The starting design was a 70-residue minibinder against segregation and condensation protein B from Eubacteriales.

Target sequence: MLDQKTIEGIIEAMLFVHGDPLPLSKICEAIGMDESSVYAILESMMKKYSASDRGIQLRKIKDSYQFCTKQEYASYVSKIYVKHISQTLSNAAFETLAIIAYNEPVTKATIEQIRGVSSDSSVTKLLERNLIREAGKLDAPGRPVLYETTEEFLRCFGLSSLDELPPVDTLLNADKK

Starting design: RRIVVEFDIDDVDEVIEYLLSLAESSEDDDDDIVIIINDGGDEYRLEFLARDLGVVMLKIVYFMRLRRRR

Folding the sequences together gives this model.
Amino acid sequence: MLDQKTIEGIIEAMLFVHGDPLPLSKICEAIGMDESSVYAILESMMKKYSASDRGIQLRKIKDSYQFCTKQEYASYVSKIYVKHISQTLSNAAFETLAIIAYNEPVTKATIEQIRGVSSDSSVTKLLERNLIREAGKLDAPGRPVLYETTEEFLRCFGLSSLDELPPVDTLLNADKK
Amino acid sequence: RRIVVEFDIDDVDEVIEYLLSLAESSEDDDDDIVIIINDGGDEYRLEFLARDLGVVMLKIVYFMRLRRRR
Repeated sequence: MLDQKTIEGIIEAMLFVHGDPLPLSKICEAIGMDESSVYAILESMMKKYSASDRGIQLRKIKDSYQFCTKQEYASYVSKIYVKHISQTLSNAAFETLAIIAYNEPVTKATIEQIRGVSSDSSVTKLLERNLIREAGKLDAPGRPVLYETTEEFLRCFGLSSLDELPPVDTLLNADKK
Repeated sequence: RRIVVEFDIDDVDEVIEYLLSLAESSEDDDDDIVIIINDGGDEYRLEFLARDLGVVMLKIVYFMRLRRRR
């Protein structure tokens, strides 16, 4: 039986390499341990990272776990990702990303209604870049796919959550006083 | 320093291109940036610091697309 320090190291390595939220069940399967034991270790790790002066924290999202950067460092992190996006996204893809971020979860039809043009290639590019993902299907005829932004999107824009997006109303209230 | 740039509401591509180029060339997070967007006779003004550029780009692009709808 592996000791807790070794198990924590294994989990840390898996979360670091994976990047996205990793389900508890997948962690348990990889290590060969029961969910209650792994859950207790993950909760202990969350406390250790929360109390540390390190730049990352361990976050739980539903039944999954993920390393992410702390909110206080978001502006520094975003500097390197803004340049990356400028090198890899077309203007159409960037526009589509903005629409998804403000309307998620959202269907392609709604994106196209807002853009006025087809968004098939833009959605495909954003999926390839892991900036958006499928968020299920709308309960409507045709069961169209819903899209949402990812943790990679948050990292690229220096956000801890979508709640940090400035509301469109603040732009409308910006004036020349 | 202070950077002031003006666009028409229909210039979404130009806004994206300009702000991305500014993000690559800006050396000072405390540069003051003012974007003015003209829509027919209405003027929308947004002032922000260069360090907030990434997030503000999303907002500006989304706002302009909503107003321009076709």

All structures and binding outcomes here came from computation, not from measurement.

The binder's second helix made most of the contacts. Its Leu58 sat among the target's Phe94, Ala98, Phe153 and Phe157, its Tyr62 hydrogen-bonded to the target's Asn103, and its Arg65 paired with the target's Glu95. The first helix lay along the target's Ser86 and Asn91. Each design was compared with the baseline, the best design up to that point.

## Design 1: D13N+E43Y+R67L

The binder's Asp13 grazed the target's Asn91, while Glu43 and Arg67 had no steady partner. The combination was flagged as a possible affinity loss and dropped. It could not be placed reliably on the target, and the old contacts were too sparse to explain why.

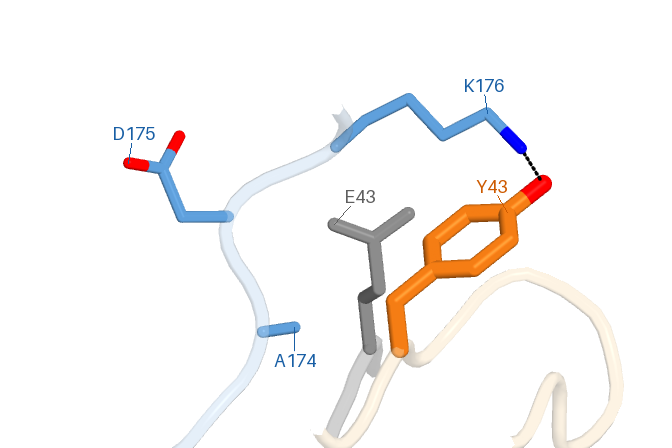
E43Y beside the target's Ala174, Asp175 and Lys176, with the old side chain gray, the new one orange and target residues blue. The close-ups each come from a single predicted structure, whose polar contacts are dashed; only those that persist from model to model count as bonds in the text.

## Design 2: Y62H

The binder's Tyr62 lay against the target's Ile99, Tyr102 and Val168 and hydrogen-bonded to Asn103. Upon Y62H, the complex was predicted to form less readily, and the mutation was discarded. No dependable binding mode emerged. Histidine is shorter and more polar, so it probably could not both cover the hydrophobic surface and reach the asparagine.

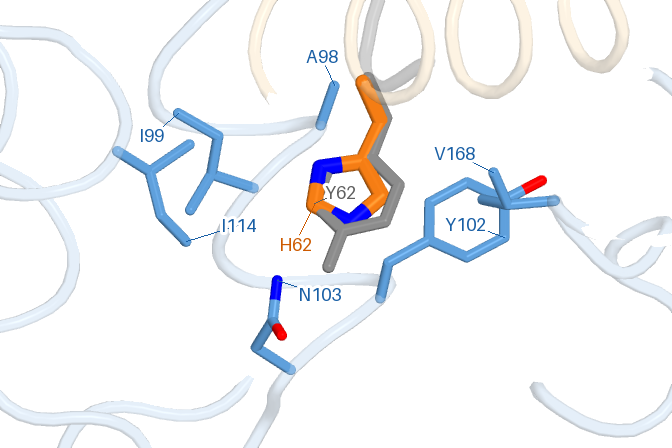
Y62H among the target's Ile99, Tyr102, Asn103 and Val168.

## Design 3: L58F

The binder's Leu58 occupied the target's phenylalanine-lined pocket. As modelled, L58F was a loss for binding and was set aside. The binder's placement became uncertain, suggesting that a rigid ring was too bulky for a space that suited leucine.

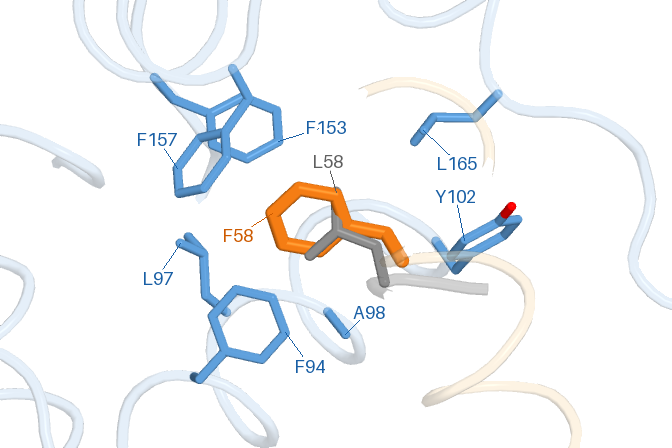
L58F with the target's Phe94, Ala98, Phe153 and Phe157.

## Design 4: I16V+E43M+R65N

The binder's Ile16 touched the target's Asn91, Glu43 had no steady partner, and Arg65 met the target's Glu95, Ile114 and Arg115. With these mutations, the complex was expected to be about as stable as before, so the baseline stayed. Val16 kept its contact, Asn65 lost the salt bridge, and Met43 gained packing and a backbone hydrogen bond with the target's Ala174. Gains and losses may have cancelled.

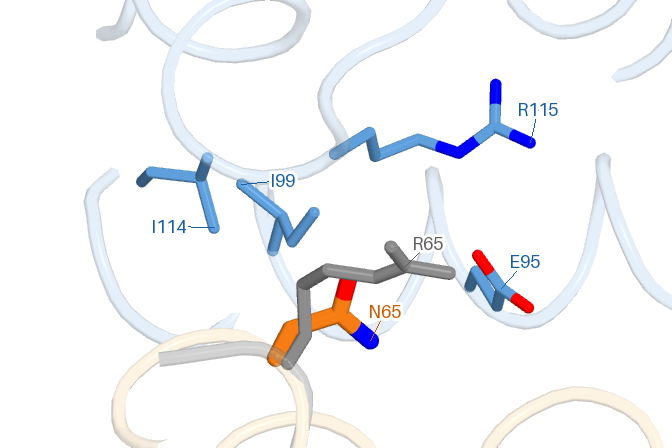
R65N near the target's Glu95, Ile99, Ile114 and Arg115.

## Design 5: I16H+E24H+R45M

On the binder, Ile16 touched the target's Asn91, Glu24 hydrogen-bonded to its Ser86, and Arg45 brushed its Ala174. Predicted affinity held steady, and nothing was kept. His16 hydrogen-bonded to the target's Asn91 and reached Phe94, but His24 gave up Ser86 for Lys83, perhaps an even trade. Met45 only skimmed the target's Lys176.

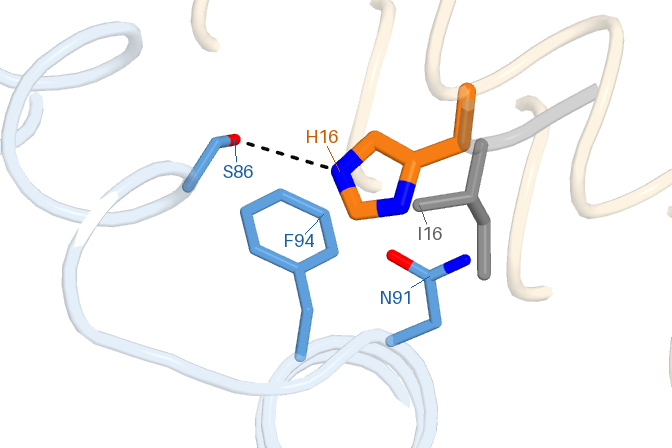
I16H with the target's Ser86, Asn91 and Phe94.

## Design 6: D13P+V55A

The binder's Asp13 grazed the target's Asn91, and Val55 rested against its Phe157, Leu159 and Pro166. This binder was predicted to underperform the baseline and was dropped. It found no convincing position on the target. Proline may have disturbed the first helix, or alanine may have covered too little hydrophobic surface.

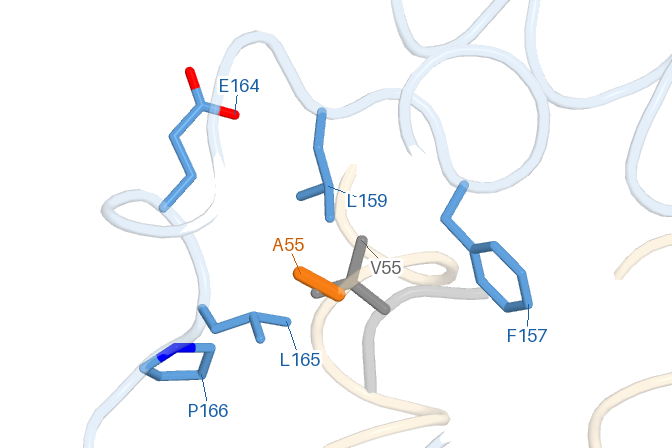
V55A facing the target's Phe157, Leu159 and Pro166.

## Design 7: K59Q

The binder's Lys59 lay against the target's Pro166 and Leu171 and hydrogen-bonded to Thr170. K59Q was flagged as a possible affinity gain and became the baseline. Gln59 kept the Pro166 contact and hydrogen-bonded to the backbone of the target's Pro167. A neutral amide can bond to an exposed backbone without burying a charge, which probably suited this largely nonpolar loop.

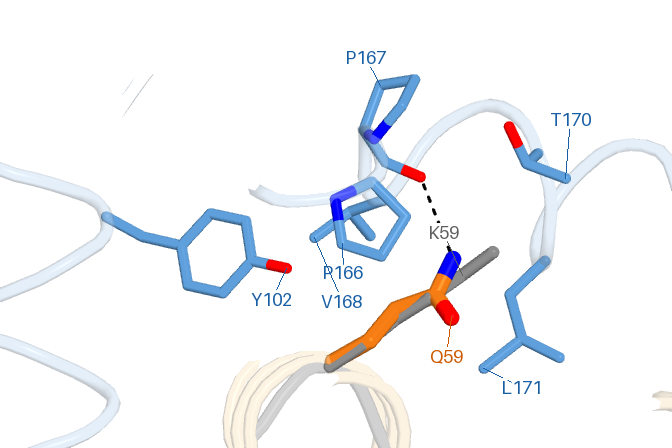
K59Q beside the target's Pro166, Pro167, Thr170 and Leu171.

## Design 8: Y44A+Q59V+R65L

The binder's Tyr44 lightly touched the target's C-terminal region, Gln59 bonded to the target's Pro167 backbone, and Arg65 bonded to its Glu95 and Arg115 backbone. The complex was predicted to form less readily, so the mutations were discarded. Ala44 had no steady contact, Val59 and Leu65 offered only packing, and the binder's Glu17 lost its bond to the target's Asn91. Shedding these polar interactions together was the likely cost.

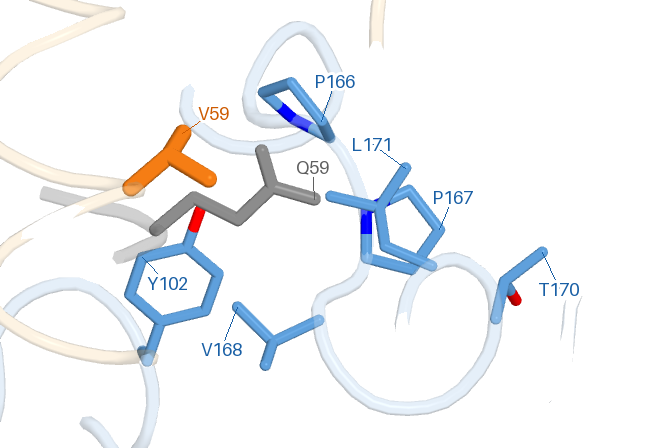
Q59V beside the target's Pro166, Pro167 and Thr170.

## Design 9: V55I

The binder's Val55 now contacted the target's Leu159, Leu165 and Pro166. In the model, V55I was a non-event for binding and was not kept. Ile55 met the same residues, so the extra carbon apparently added little.

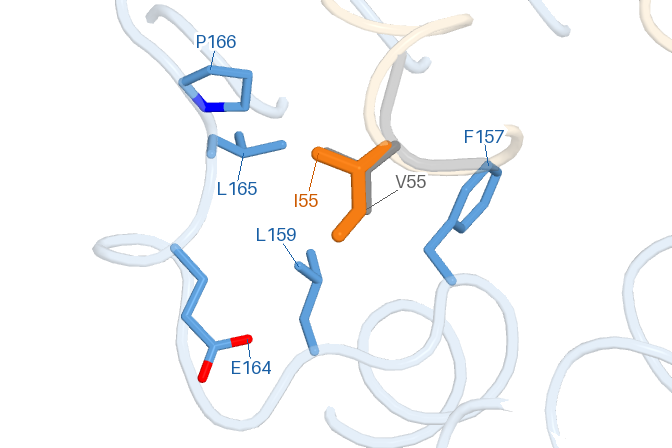
V55I facing the target's Leu159, Leu165 and Pro166.

## Design 10: G54L+R69N

The binder's Gly54 hardly reached the target's Val82 and Phe157, and Arg69 leaned on its Ile114. With both mutations, the complex was expected to be far more stable, and this became the baseline. Leu54 nestled against the target's Val82 and Phe157, while Asn69 hydrogen-bonded to its Ile114 backbone. Leucine plausibly filled a hydrophobic gap and steadied the helix, though neither mutation was tested alone.

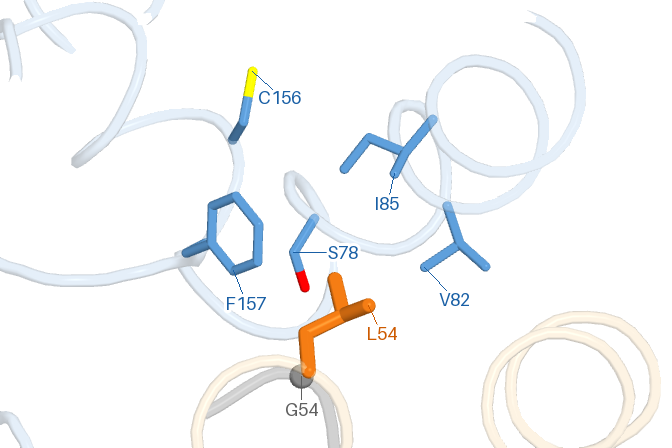
G54L with the target's Val82, Ile85, Cys156 and Phe157.

## Design 11: L20M+D29L+V55P

The binder's Leu20 touched the target's Ser86, Asp29 formed a salt bridge with its Lys79, and Val55 met its Phe157, Leu159 and Pro166. Predicted affinity went up, and all three mutations were carried forward. Met20 also reached the target's Phe94, Leu29 exchanged the salt bridge for packing against the target's Ser75, Tyr76 and Lys79, and Pro55 retained only Leu159. Broader nonpolar contact may have helped, and proline is often tolerated near the start of a helix, as here, but the credit could not be divided.

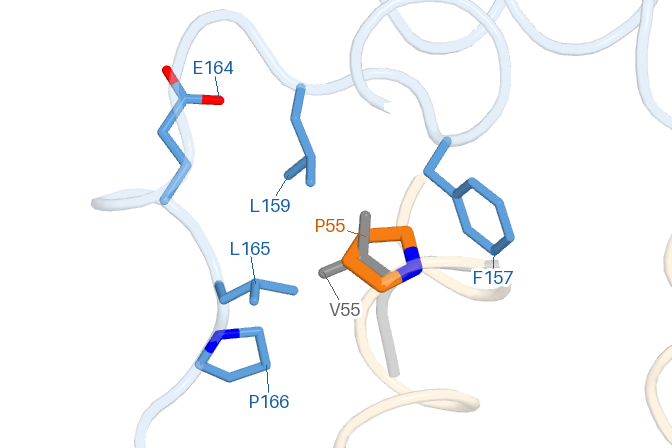
V55P near the target's Phe157, Leu159 and Pro166.

## Design 12: Y18D+E27R

The binder's Tyr18 had no steady partner, and Glu27 brushed the target's Lys79. This binder was predicted to match the baseline, which stayed. Neither new side chain engaged the target consistently, which probably explained the tie.

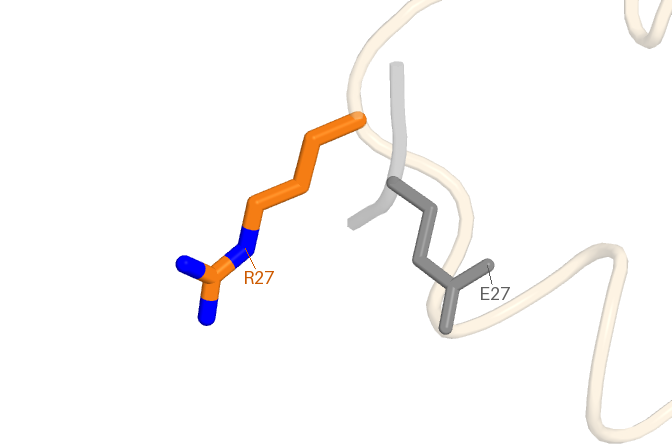
E27R, with no target residue close enough to be drawn.

## Design 13: V12I+E27R

The binder's Val12 and Glu27 made glancing contact with the target's Glu95 and Lys79, respectively. The pair was flagged as probably neutral for predicted affinity and was not adopted. Ile12 remained marginal and Arg27 had no steady partner, suggesting that both positions were peripheral.

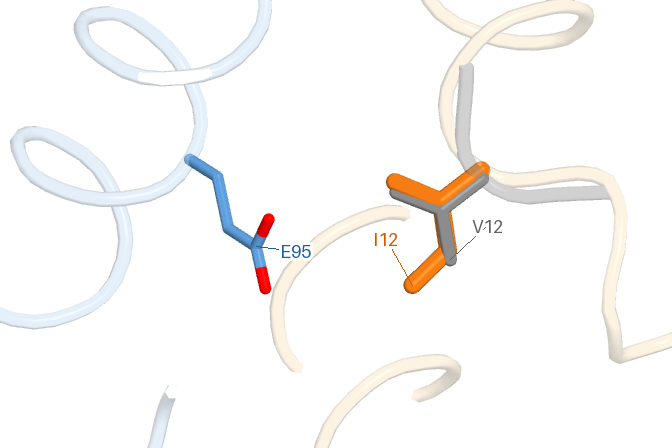
V12I near the target's Glu95.

## Design 14: D42S

The binder's Asp42 lay against the target's Lys176. Upon D42S, the complex was predicted to form about as readily, leaving the baseline unchanged. Ser42 hydrogen-bonded to the target's Asp175 instead, apparently swapping one modest contact for another.

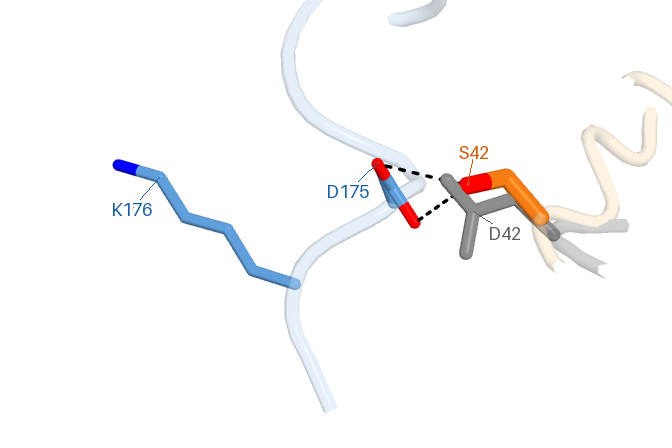
D42S beside the target's Asp175 and Lys176.

## Design 15: V12I+A23Y+E27R

The binder's Val12, Ala23 and Glu27 just reached the target's Glu95, Val82 and Lys79, respectively. As modelled, these mutations made little difference to binding and were not kept. Tyr23 hydrogen-bonded to the target's Ser78 and Lys79 and lay against Val82, while Ile12 and Arg27 behaved as before. The contacts did not explain why this added no benefit.

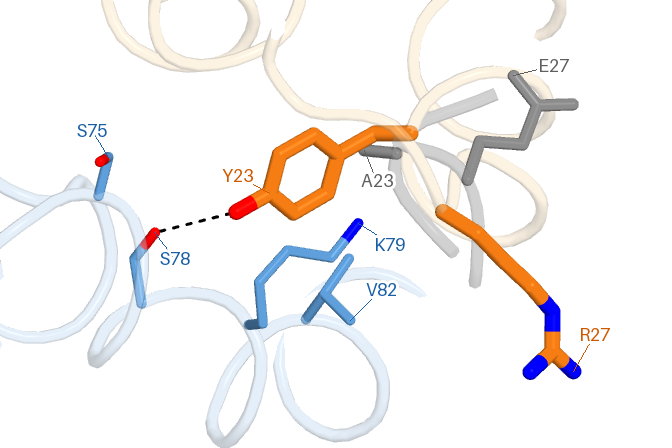
A23Y and E27R with the target's Ser75, Ser78, Lys79 and Val82.

## The final design

The best design was Design 11, carrying L20M+D29L+G54L+V55P+K59Q+R69N. It was predicted to bind far better than the start, with a confidently modelled interface.

Final design: RRIVVEFDIDDVDEVIEYLMSLAESSEDLDDDIVIIINDGGDEYRLEFLARDLLPVMLQIVYFMRLRRNR

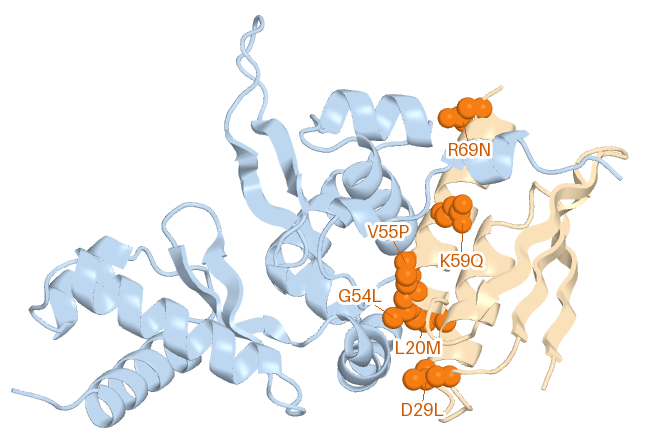
The final complex, with the target pale blue, the binder pale orange and side chains that differ from the start as orange spheres.

## What this target wanted

The predictions favored a binder whose second helix carried the interface: leucine at 58 in the target's aromatic pocket, tyrosine at 62 reaching its Asn103, and glutamine at 59 bonding to its Pro167 backbone. As parts of combinations, they also favored leucine at binder position 54 against the target's Val82 and Phe157, asparagine at 69, nonpolar side chains at 20 and 29, and proline at 55.

They disfavored phenylalanine at binder position 58, histidine at 62, and stripping polar groups from 44, 59 and 65 together. Both designs that replaced the binder's Asp13 also fared worse, although other mutations came with them. Changes at binder positions 12, 18, 23, 27 and 42 brought no predicted gain, even where they added hydrogen bonds.